A binder at this site on a Clostridium DUF2577 domain-containing protein has to satisfy two kinds of chemistry at once. Leucines, isoleucines and aromatic rings offer greasy surface to bury, but they sit among charged side chains and strand backbone, which need polar partners when water is pushed aside.

Target sequence: MKDPYVELIKLIKDRGADNNPPSIQLGTMVTSTIVKVGDLQIDGDSLFIDEYWKGKLNKGDIVALLAMEDRQTYIILSKVVRM

Starting binder, a 126-residue nanobody: EVQLVESGGGLVQAGDSLRLSCTASGRTISNLIIAWFRQAPGKEREFVSVIIPSAGFTDYADSVRGRFSISADSAKNTVYLQMNSLKPEDTAVYYCAVRALVPVRSTSITDAFLHWGQGTQVTVSS

The predicted pose of the binder on its target:
Amino acid sequence: MKDPYVELIKLIKDRGADNNPPSIQLGTMVTSTIVKVGDLQIDGDSLFIDEYWKGKLNKGDIVALLAMEDRQTYIILSKVVRM
Amino acid sequence: EVQLVESGGGLVQAGDSLRLSCTASGRTISNLIIAWFRQAPGKEREFVSVIIPSAGFTDYADSVRGRFSISADSAKNTVYLQMNSLKPEDTAVYYCAVRALVPVRSTSITDAFLHWGQGTQVTVSS
């Protein structure tokens, strides 16, 4: 059985290409616990992650991010792979 | 440990509405990604809708967008799927599922859990 949450992330990516601007941002992992979005580094103390991806991300990985309602904390939803 | 209880399924006619409930215990829904999936006979399980309460985020499969609405009630630790304008093709067993959000710096060993409820049947007759 496919992991249904992988299909969810694919759906979010596909939607971003179509009609509505996504709230999902892209970032690059600087370390396993720090991510860069544009010129901003988001410290690991301000990050939550989908438990599936914990321990599976490396420097240079591109990730999908979503801001929490406090706009100071972010969620790493998934690793993103081009193509 | 998270436990999920689904309810609200039933037999209805096309055009009717139903509201499904998914009540969680063991963790607050503010720390979860909660999604609804459905499986019709002979088909693969498909995504319906998702809510991430901590981010105020919701999303829907194209096939239900505009007809279904997902929401959360933190006081009851419950997620709802309001299904309006039901069609016979919405007939399926509906499952809620959760995945936890954890601090990236957590020291705990975390296995990825995809927790499912037992499912609730929705049947839409023409």

Numbering runs sequentially along each chain, not by an antibody scheme, and CDR1 to CDR3 are the binder's variable loops. All structures and effects of substitutions are inferred from computer predictions, not measured. Each step alters the current lead, the best binder so far, and is judged against it.

Problem: Are Ser54→Lys and Gly56→Arg, together in CDR2, likely to hurt the interaction?

Solution: Yes, they are predicted to hurt it, and the starting design remains the lead. Lys54 still touches target Met68 and reaches Ile75, but Arg56 finds no lasting partner. Both positions lose their backbone hydrogen bonds to target Glu69, which the added positive charge apparently cannot make up for.

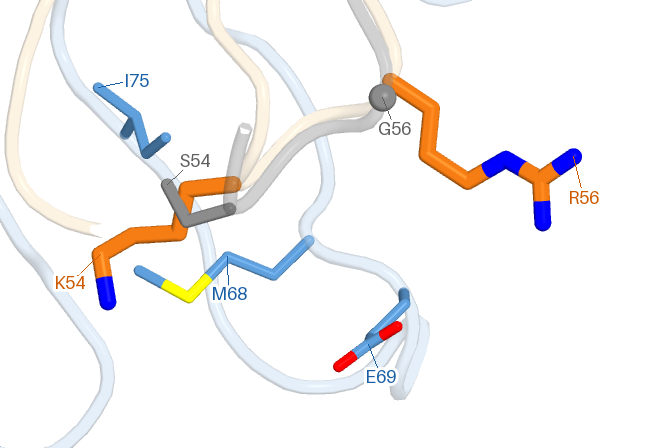
Ser54→Lys and Gly56→Arg near target Met68, Glu69 and Ile75, with old side chains gray, new ones orange and target residues blue. Throughout, dashed lines are the polar contacts of just the one model drawn; some don't hold up in repeat predictions, and the text doesn't count them.

Problem: If the binder carried Leu114→Gln in CDR3, would binding get stronger?

Solution: Yes, predicted binding strengthens, and this becomes the current lead. Leucine rests against target Pro4 and Tyr5, whereas glutamine only grazes them and Asp3. A polar side chain may suit this marginal position, but the contacts do not explain the gain.

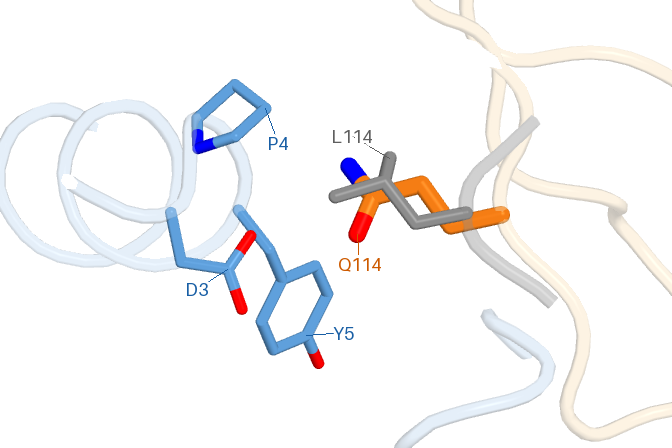
Leu114→Gln beside target Asp3, Pro4 and Tyr5.

Problem: How does binding shift, if at all, with Arg99→Leu in CDR3?

Solution: It shifts sharply downward in the prediction, so arginine stays. Arg99 lies against target Tyr5, Asp50 and Tyr52 and forms a salt bridge with Asp50. The variant cannot be placed reliably on the target, perhaps because leucine has neither arginine's reach nor its charged tip.

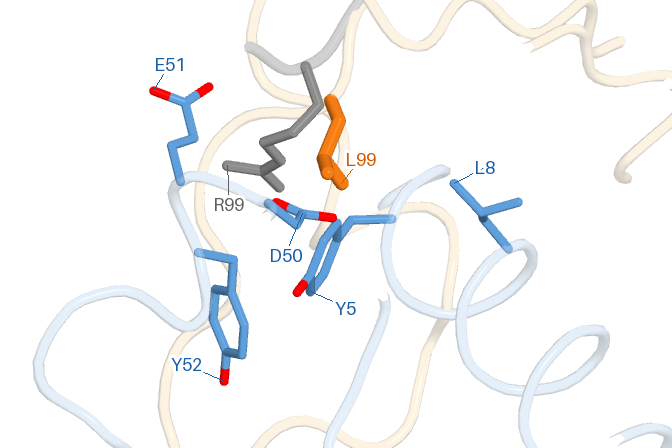
Arg99→Leu, overlaid on the lead's pose, with target Tyr5, Asp50 and Tyr52.

Problem: Does Ser106→Ala in CDR3 cost us anything?

Solution: Yes, much of the predicted binding is lost, and the substitution is dropped. Ser106 makes a backbone hydrogen bond to target Lys54, while the variant has no dependable pose. Alanine has the same backbone, so that contact does not explain the loss; the hydroxyl may help shape the loop.

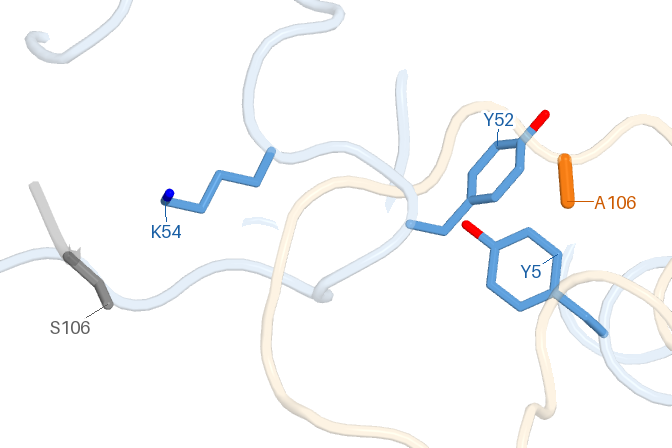
Ser106→Ala, overlaid on the lead's pose, with target Tyr5, Tyr52 and Lys54.

Problem: Would you expect Gly56→Ile with Phe57→Leu to loosen the binder's hold?

Solution: Yes, the modelled hold loosens greatly, and neither is kept. In the lead's CDR2, Gly56 hydrogen-bonds to target Glu69 and Phe57 covers target Ile24 and Leu66. The variant's placement is uncertain. Lost glycine flexibility, the missing ring or both could be responsible.

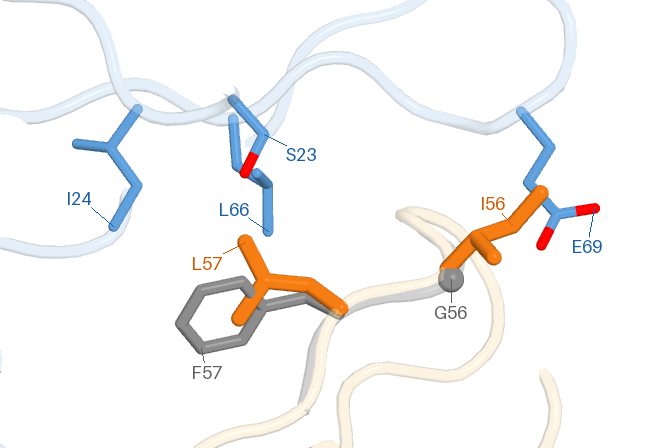
Gly56→Ile and Phe57→Leu, overlaid on the lead's pose, with target Ile24, Leu66 and Glu69.

Problem: Were the binder to carry Arg99→Lys, how would it fare against the current lead?

Solution: It is predicted to fare far worse, with no clear docking position, and is discarded. Lysine preserves the charge, so charge alone seems insufficient. Arginine's flat guanidinium group can donate several hydrogen bonds and probably fits target Asp50 and the neighbouring tyrosines better.

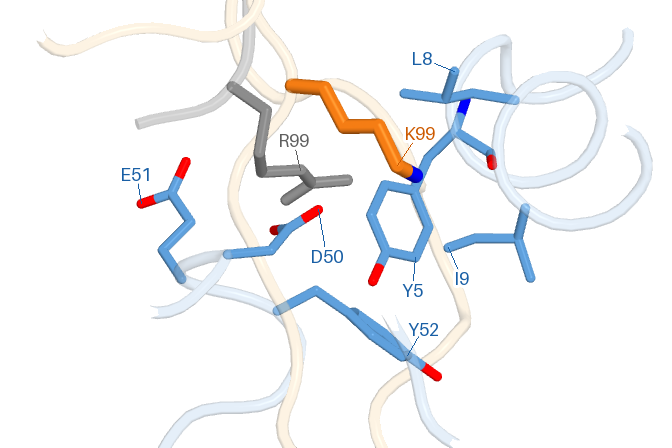
Arg99→Lys, overlaid on the lead's pose, with target Tyr5, Asp50 and Tyr52.

Problem: Is Gly56→Phe alone likely to hurt the interaction?

Solution: Yes, the computed damage is large, and glycine stays. With no trustworthy pose, the fate of the hydrogen bond to target Glu69 is unknown. Arginine and isoleucine here also accompany losses, suggesting that this part of CDR2 needs glycine's small size or backbone freedom.

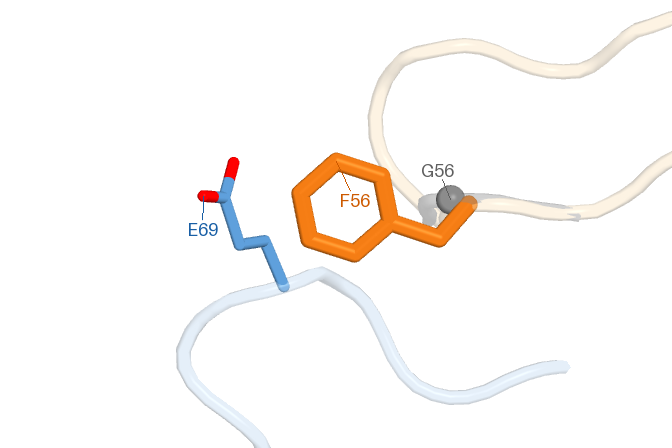
Gly56→Phe near target Glu69.

Problem: If CDR3 carried Ala100→His and Arg105→Ile, would binding get stronger?

Solution: No, it is predicted to weaken severely, so the lead stands. Ala100 hydrogen-bonds through its backbone to target Glu51, and Arg105 forms salt bridges with target Asp43 and Asp45. The variant has no well-defined placement. Removing the charge beside two acids is a plausible cause, though this step cannot separate the substitutions.

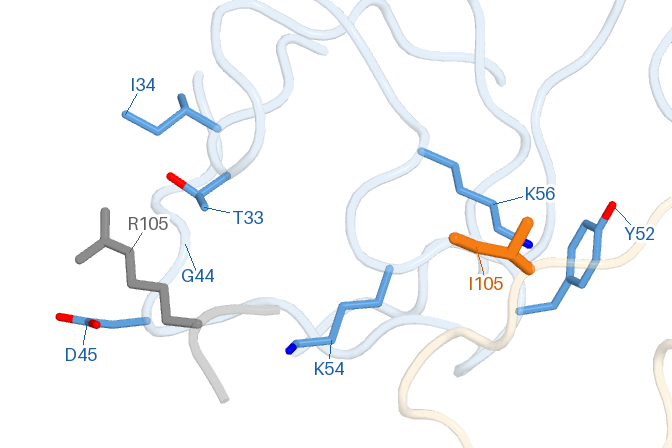
Arg105→Ile, overlaid on the lead's pose, with target Thr33, Gly44 and Asp45.

Problem: How does binding shift, if at all, with Asp59→Leu in CDR2 and Val104→Ile in CDR3?

Solution: Predicted binding stays about level, and the pair is not adopted. Leu59 gives up a salt bridge to target Arg15, still touches that residue and adds target Leu11. Ile104 keeps valine's contacts with target Thr33, Gly44, Leu47 and Ile49. New nonpolar contact may offset the lost charge pair.

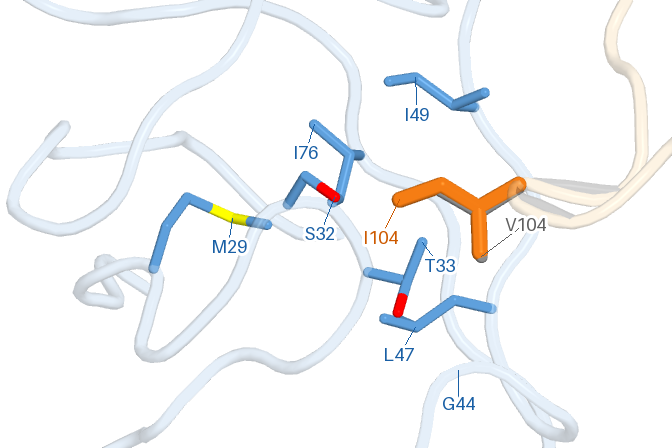
Val104→Ile among target Thr33, Gly44, Leu47 and Ile49.

Problem: Does Ser54→Thr with Arg99→Phe cost us anything?

Solution: Yes, the predicted cost is heavy, and the lead is unchanged. Ser54 touches target Met68 and bonds to the Glu69 backbone, but the variant's pose is too uncertain to compare. Phenylalanine cannot replace Arg99's salt bridge to target Asp50, which fits the earlier losses at this position, although threonine may contribute too.

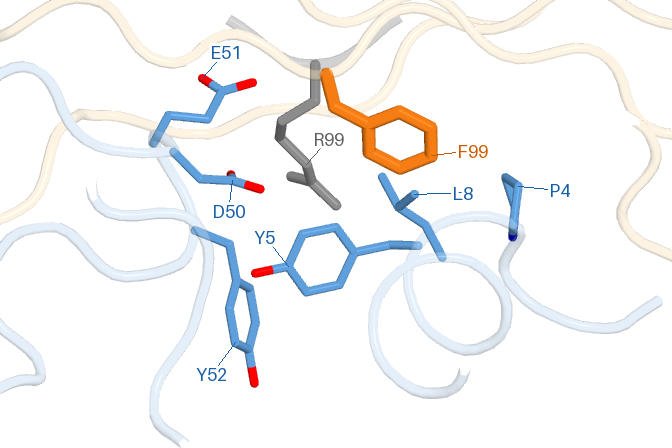
Arg99→Phe, overlaid on the lead's pose, with target Tyr5, Asp50 and Tyr52.

Problem: Would you expect Val104→Ile with Ile109→Thr, both in CDR3, to loosen the hold?

Solution: No, the predicted hold tightens, and both enter the current lead. Ile104 again keeps valine's neighbours and its backbone hydrogen bond with target Leu47. Position 109 has no stable target contact before or after. Fuller packing or a more polar loop might help, but the contacts do not single out either substitution.

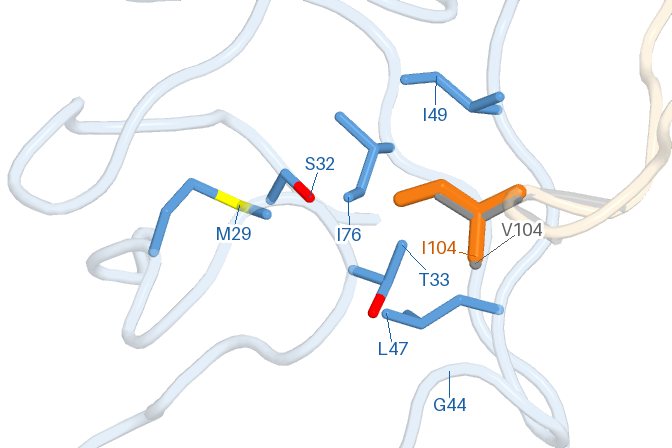
Val104→Ile beside target Thr33, Gly44, Leu47 and Ile49.

Problem: Were the binder to carry Arg105→Gly and Gln114→Val, how would it fare?

Solution: It is expected to fare worse than the current lead, and neither is retained. Glycine forfeits the salt bridges to target Asp43 and Asp45, and binder Ile104 and Ile33 lose touch with target Gly44 and Asp50, respectively. Val114 meets target Tyr5 and binder Ala112 meets target Tyr52, apparently too little to compensate.

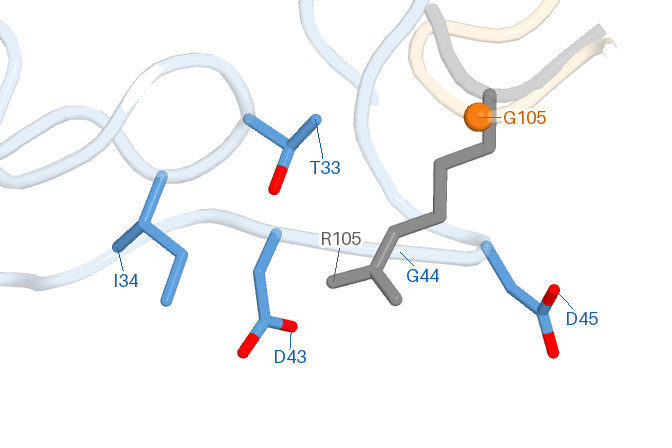
Arg105→Gly near target Thr33, Asp43, Gly44 and Asp45.

Problem: Is Val98→Thr in CDR3 likely to hurt the interaction?

Solution: Yes, computed binding falls, so valine stays. Neither residue consistently touches the target, so contacts offer no explanation. The added hydroxyl may disturb the binder's own packing beside Arg99.

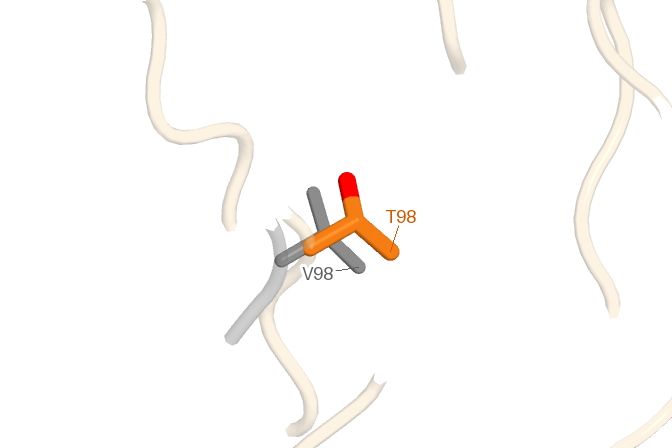
Val98→Thr, with no target residue close enough to draw.

Problem: If CDR3 carried Ala100→His and Leu101→Ile, would binding get stronger?

Solution: No, predicted binding is about the same, and the lead stands. His100 preserves alanine's contacts with target Glu51, while Ile101 keeps target Ile75 and adds Phe48. Histidine's tolerance here suggests that Arg105→Ile drives the loss in their earlier pairing.

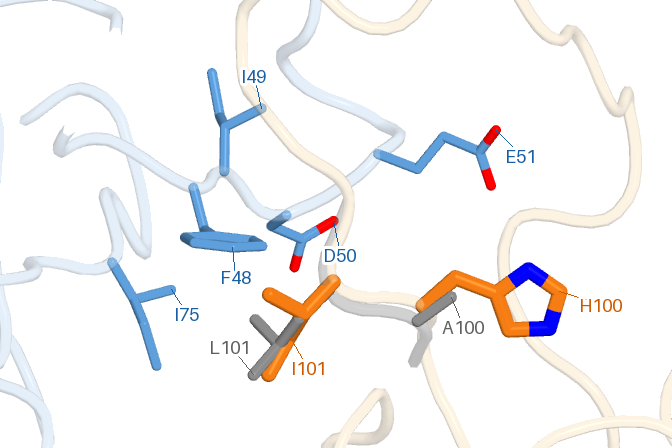
Ala100→His and Leu101→Ile with target Phe48, Glu51 and Ile75.

Problem: How does binding shift, if at all, with Ile34→Val in CDR1?

Solution: It hardly shifts in the prediction, and isoleucine remains. Neither side chain has a regular target partner, so trimming one carbon plausibly matters little. Elsewhere, binder Gln114 picks up target Pro4 without evident benefit.

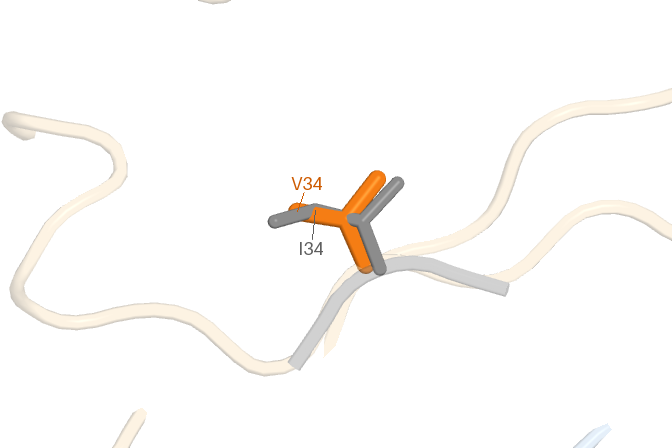
Ile34→Val, with no target residue near enough to show.

Problem: Does Ala100→Val with Phe113→Tyr, both in CDR3, cost us anything?

Solution: No, the pair gains predicted binding and joins the current lead. Tyr113 settles against target Tyr52, where phenylalanine has no persistent contact. Val100 keeps the backbone bond to target Glu51 but no longer packs against it, and binder Ile33 loses target Asp50. The new aromatic contact may explain the gain, but neither substitution is tested alone.

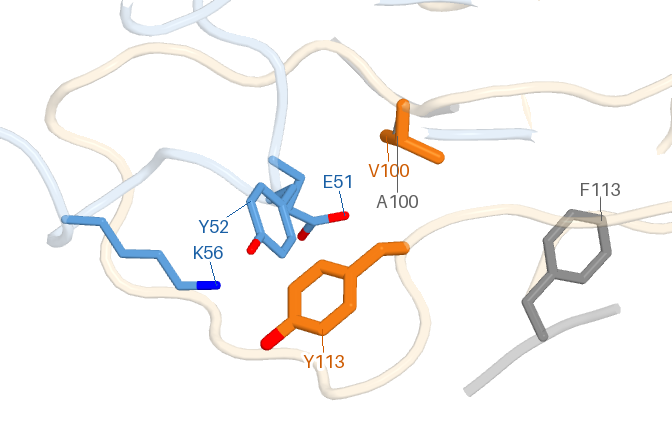
Ala100→Val and Phe113→Tyr with target Glu51, Tyr52 and Lys56.

Problem: Would you expect Leu101→Asp to loosen the hold?

Solution: Yes, the modelled hold loosens drastically, and leucine stays. Leu101 leans on target Ile75, whereas the variant cannot be confidently positioned. Since isoleucine is tolerated here, the likely trouble is a charge against greasy surface, perhaps worsened by nearby target Asp50.

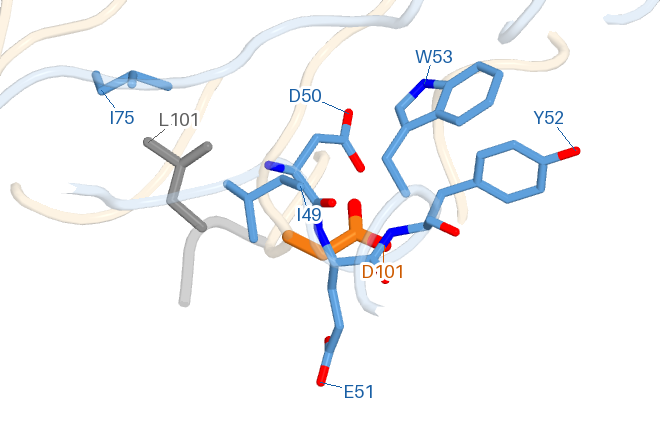
Leu101→Asp, overlaid on the lead's pose, with target Ile49, Asp50 and Ile75.

Problem: Were CDR3 to carry Val102→Thr and Ile104→Ala, how would the binder fare?

Solution: It is predicted to fare far worse, and both are discarded. Thr102 keeps valine's backbone bond to target Ile49 and its contact with Glu51. Ala104 still bonds to and touches target Leu47 but no longer reaches Thr33, Gly44 or Ile49. The underfilled pocket is the likelier cause, though threonine may share the blame.

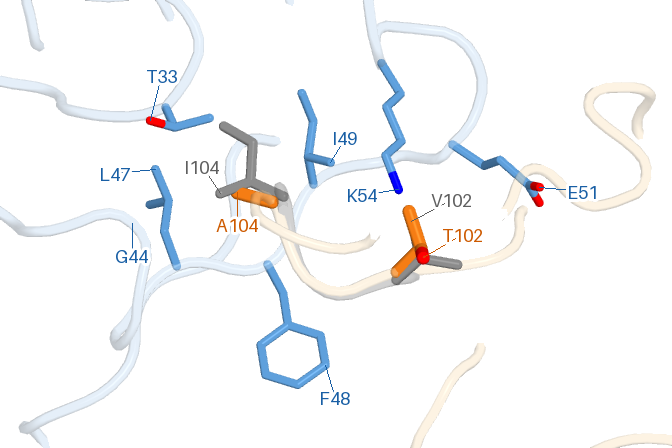
Val102→Thr and Ile104→Ala with target Thr33, Gly44, Leu47, Ile49 and Glu51.

Problem: Is Arg99→Ser likely to hurt the interaction?

Solution: Yes, predicted binding drops steeply, and arginine remains. The variant has no reliable placement. Short, uncharged serine presumably can neither cover target Tyr5 nor replace the salt bridge to Asp50.

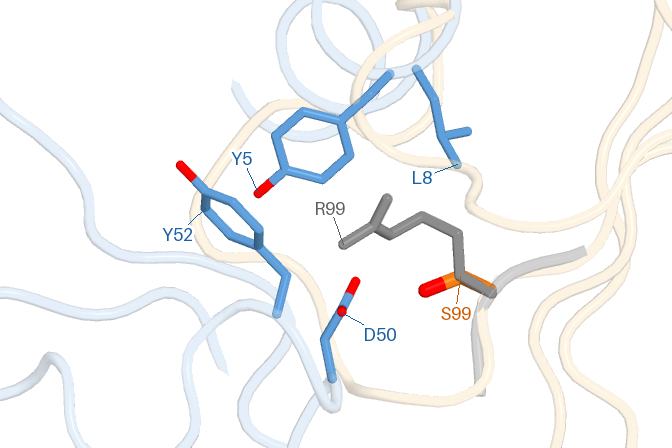
Arg99→Ser, overlaid on the lead's pose, with target Tyr5, Asp50 and Tyr52.

The best design overall carries Ala100→Val, Val104→Ile, Ile109→Thr, Phe113→Tyr and Leu114→Gln. It is predicted to bind far better than the starting design, with a confidently modelled interface.

Final binder: EVQLVESGGGLVQAGDSLRLSCTASGRTISNLIIAWFRQAPGKEREFVSVIIPSAGFTDYADSVRGRFSISADSAKNTVYLQMNSLKPEDTAVYYCAVRVLVPIRSTSTTDAYQHWGQGTQVTVSS

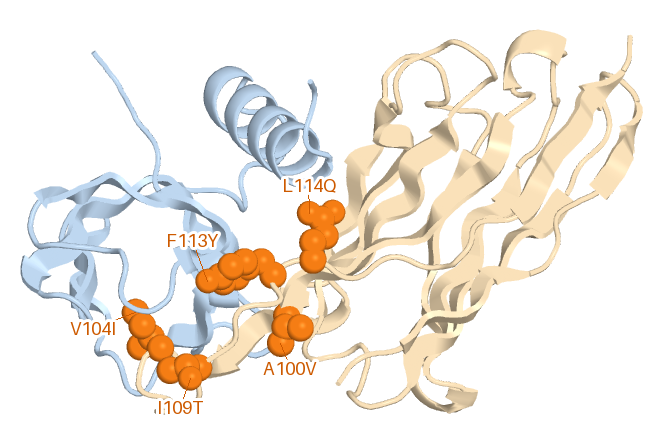
The final complex, with the target pale blue, the binder pale orange and the substituted side chains as orange spheres.

The predictions favor a CDR3 that pairs its backbone at positions 100, 102 and 104 with target Glu51, Ile49 and Leu47. Arginines flank this stretch: Arg99 meets target Asp50 and Tyr5, and Arg105 meets target Asp43 and Asp45. Between them, branched nonpolar side chains suit binder positions 101 and 104. Tyrosine at 113 and glutamine at 114 accompany gains. In CDR2, Gly56 is favored, beside Phe57 on target Ile24 and Leu66, while the framework's Phe37, Phe47 and Trp116 cover target Pro4, Leu8 and Leu11.

The predictions argue against replacing Arg99, even with lysine, and against bulk at 56, an acid at 101 and probably alanine at 104 or loss of the charge at 105. They also favor keeping binder Val98 and Ser106, whose side chains may support the loop's shape.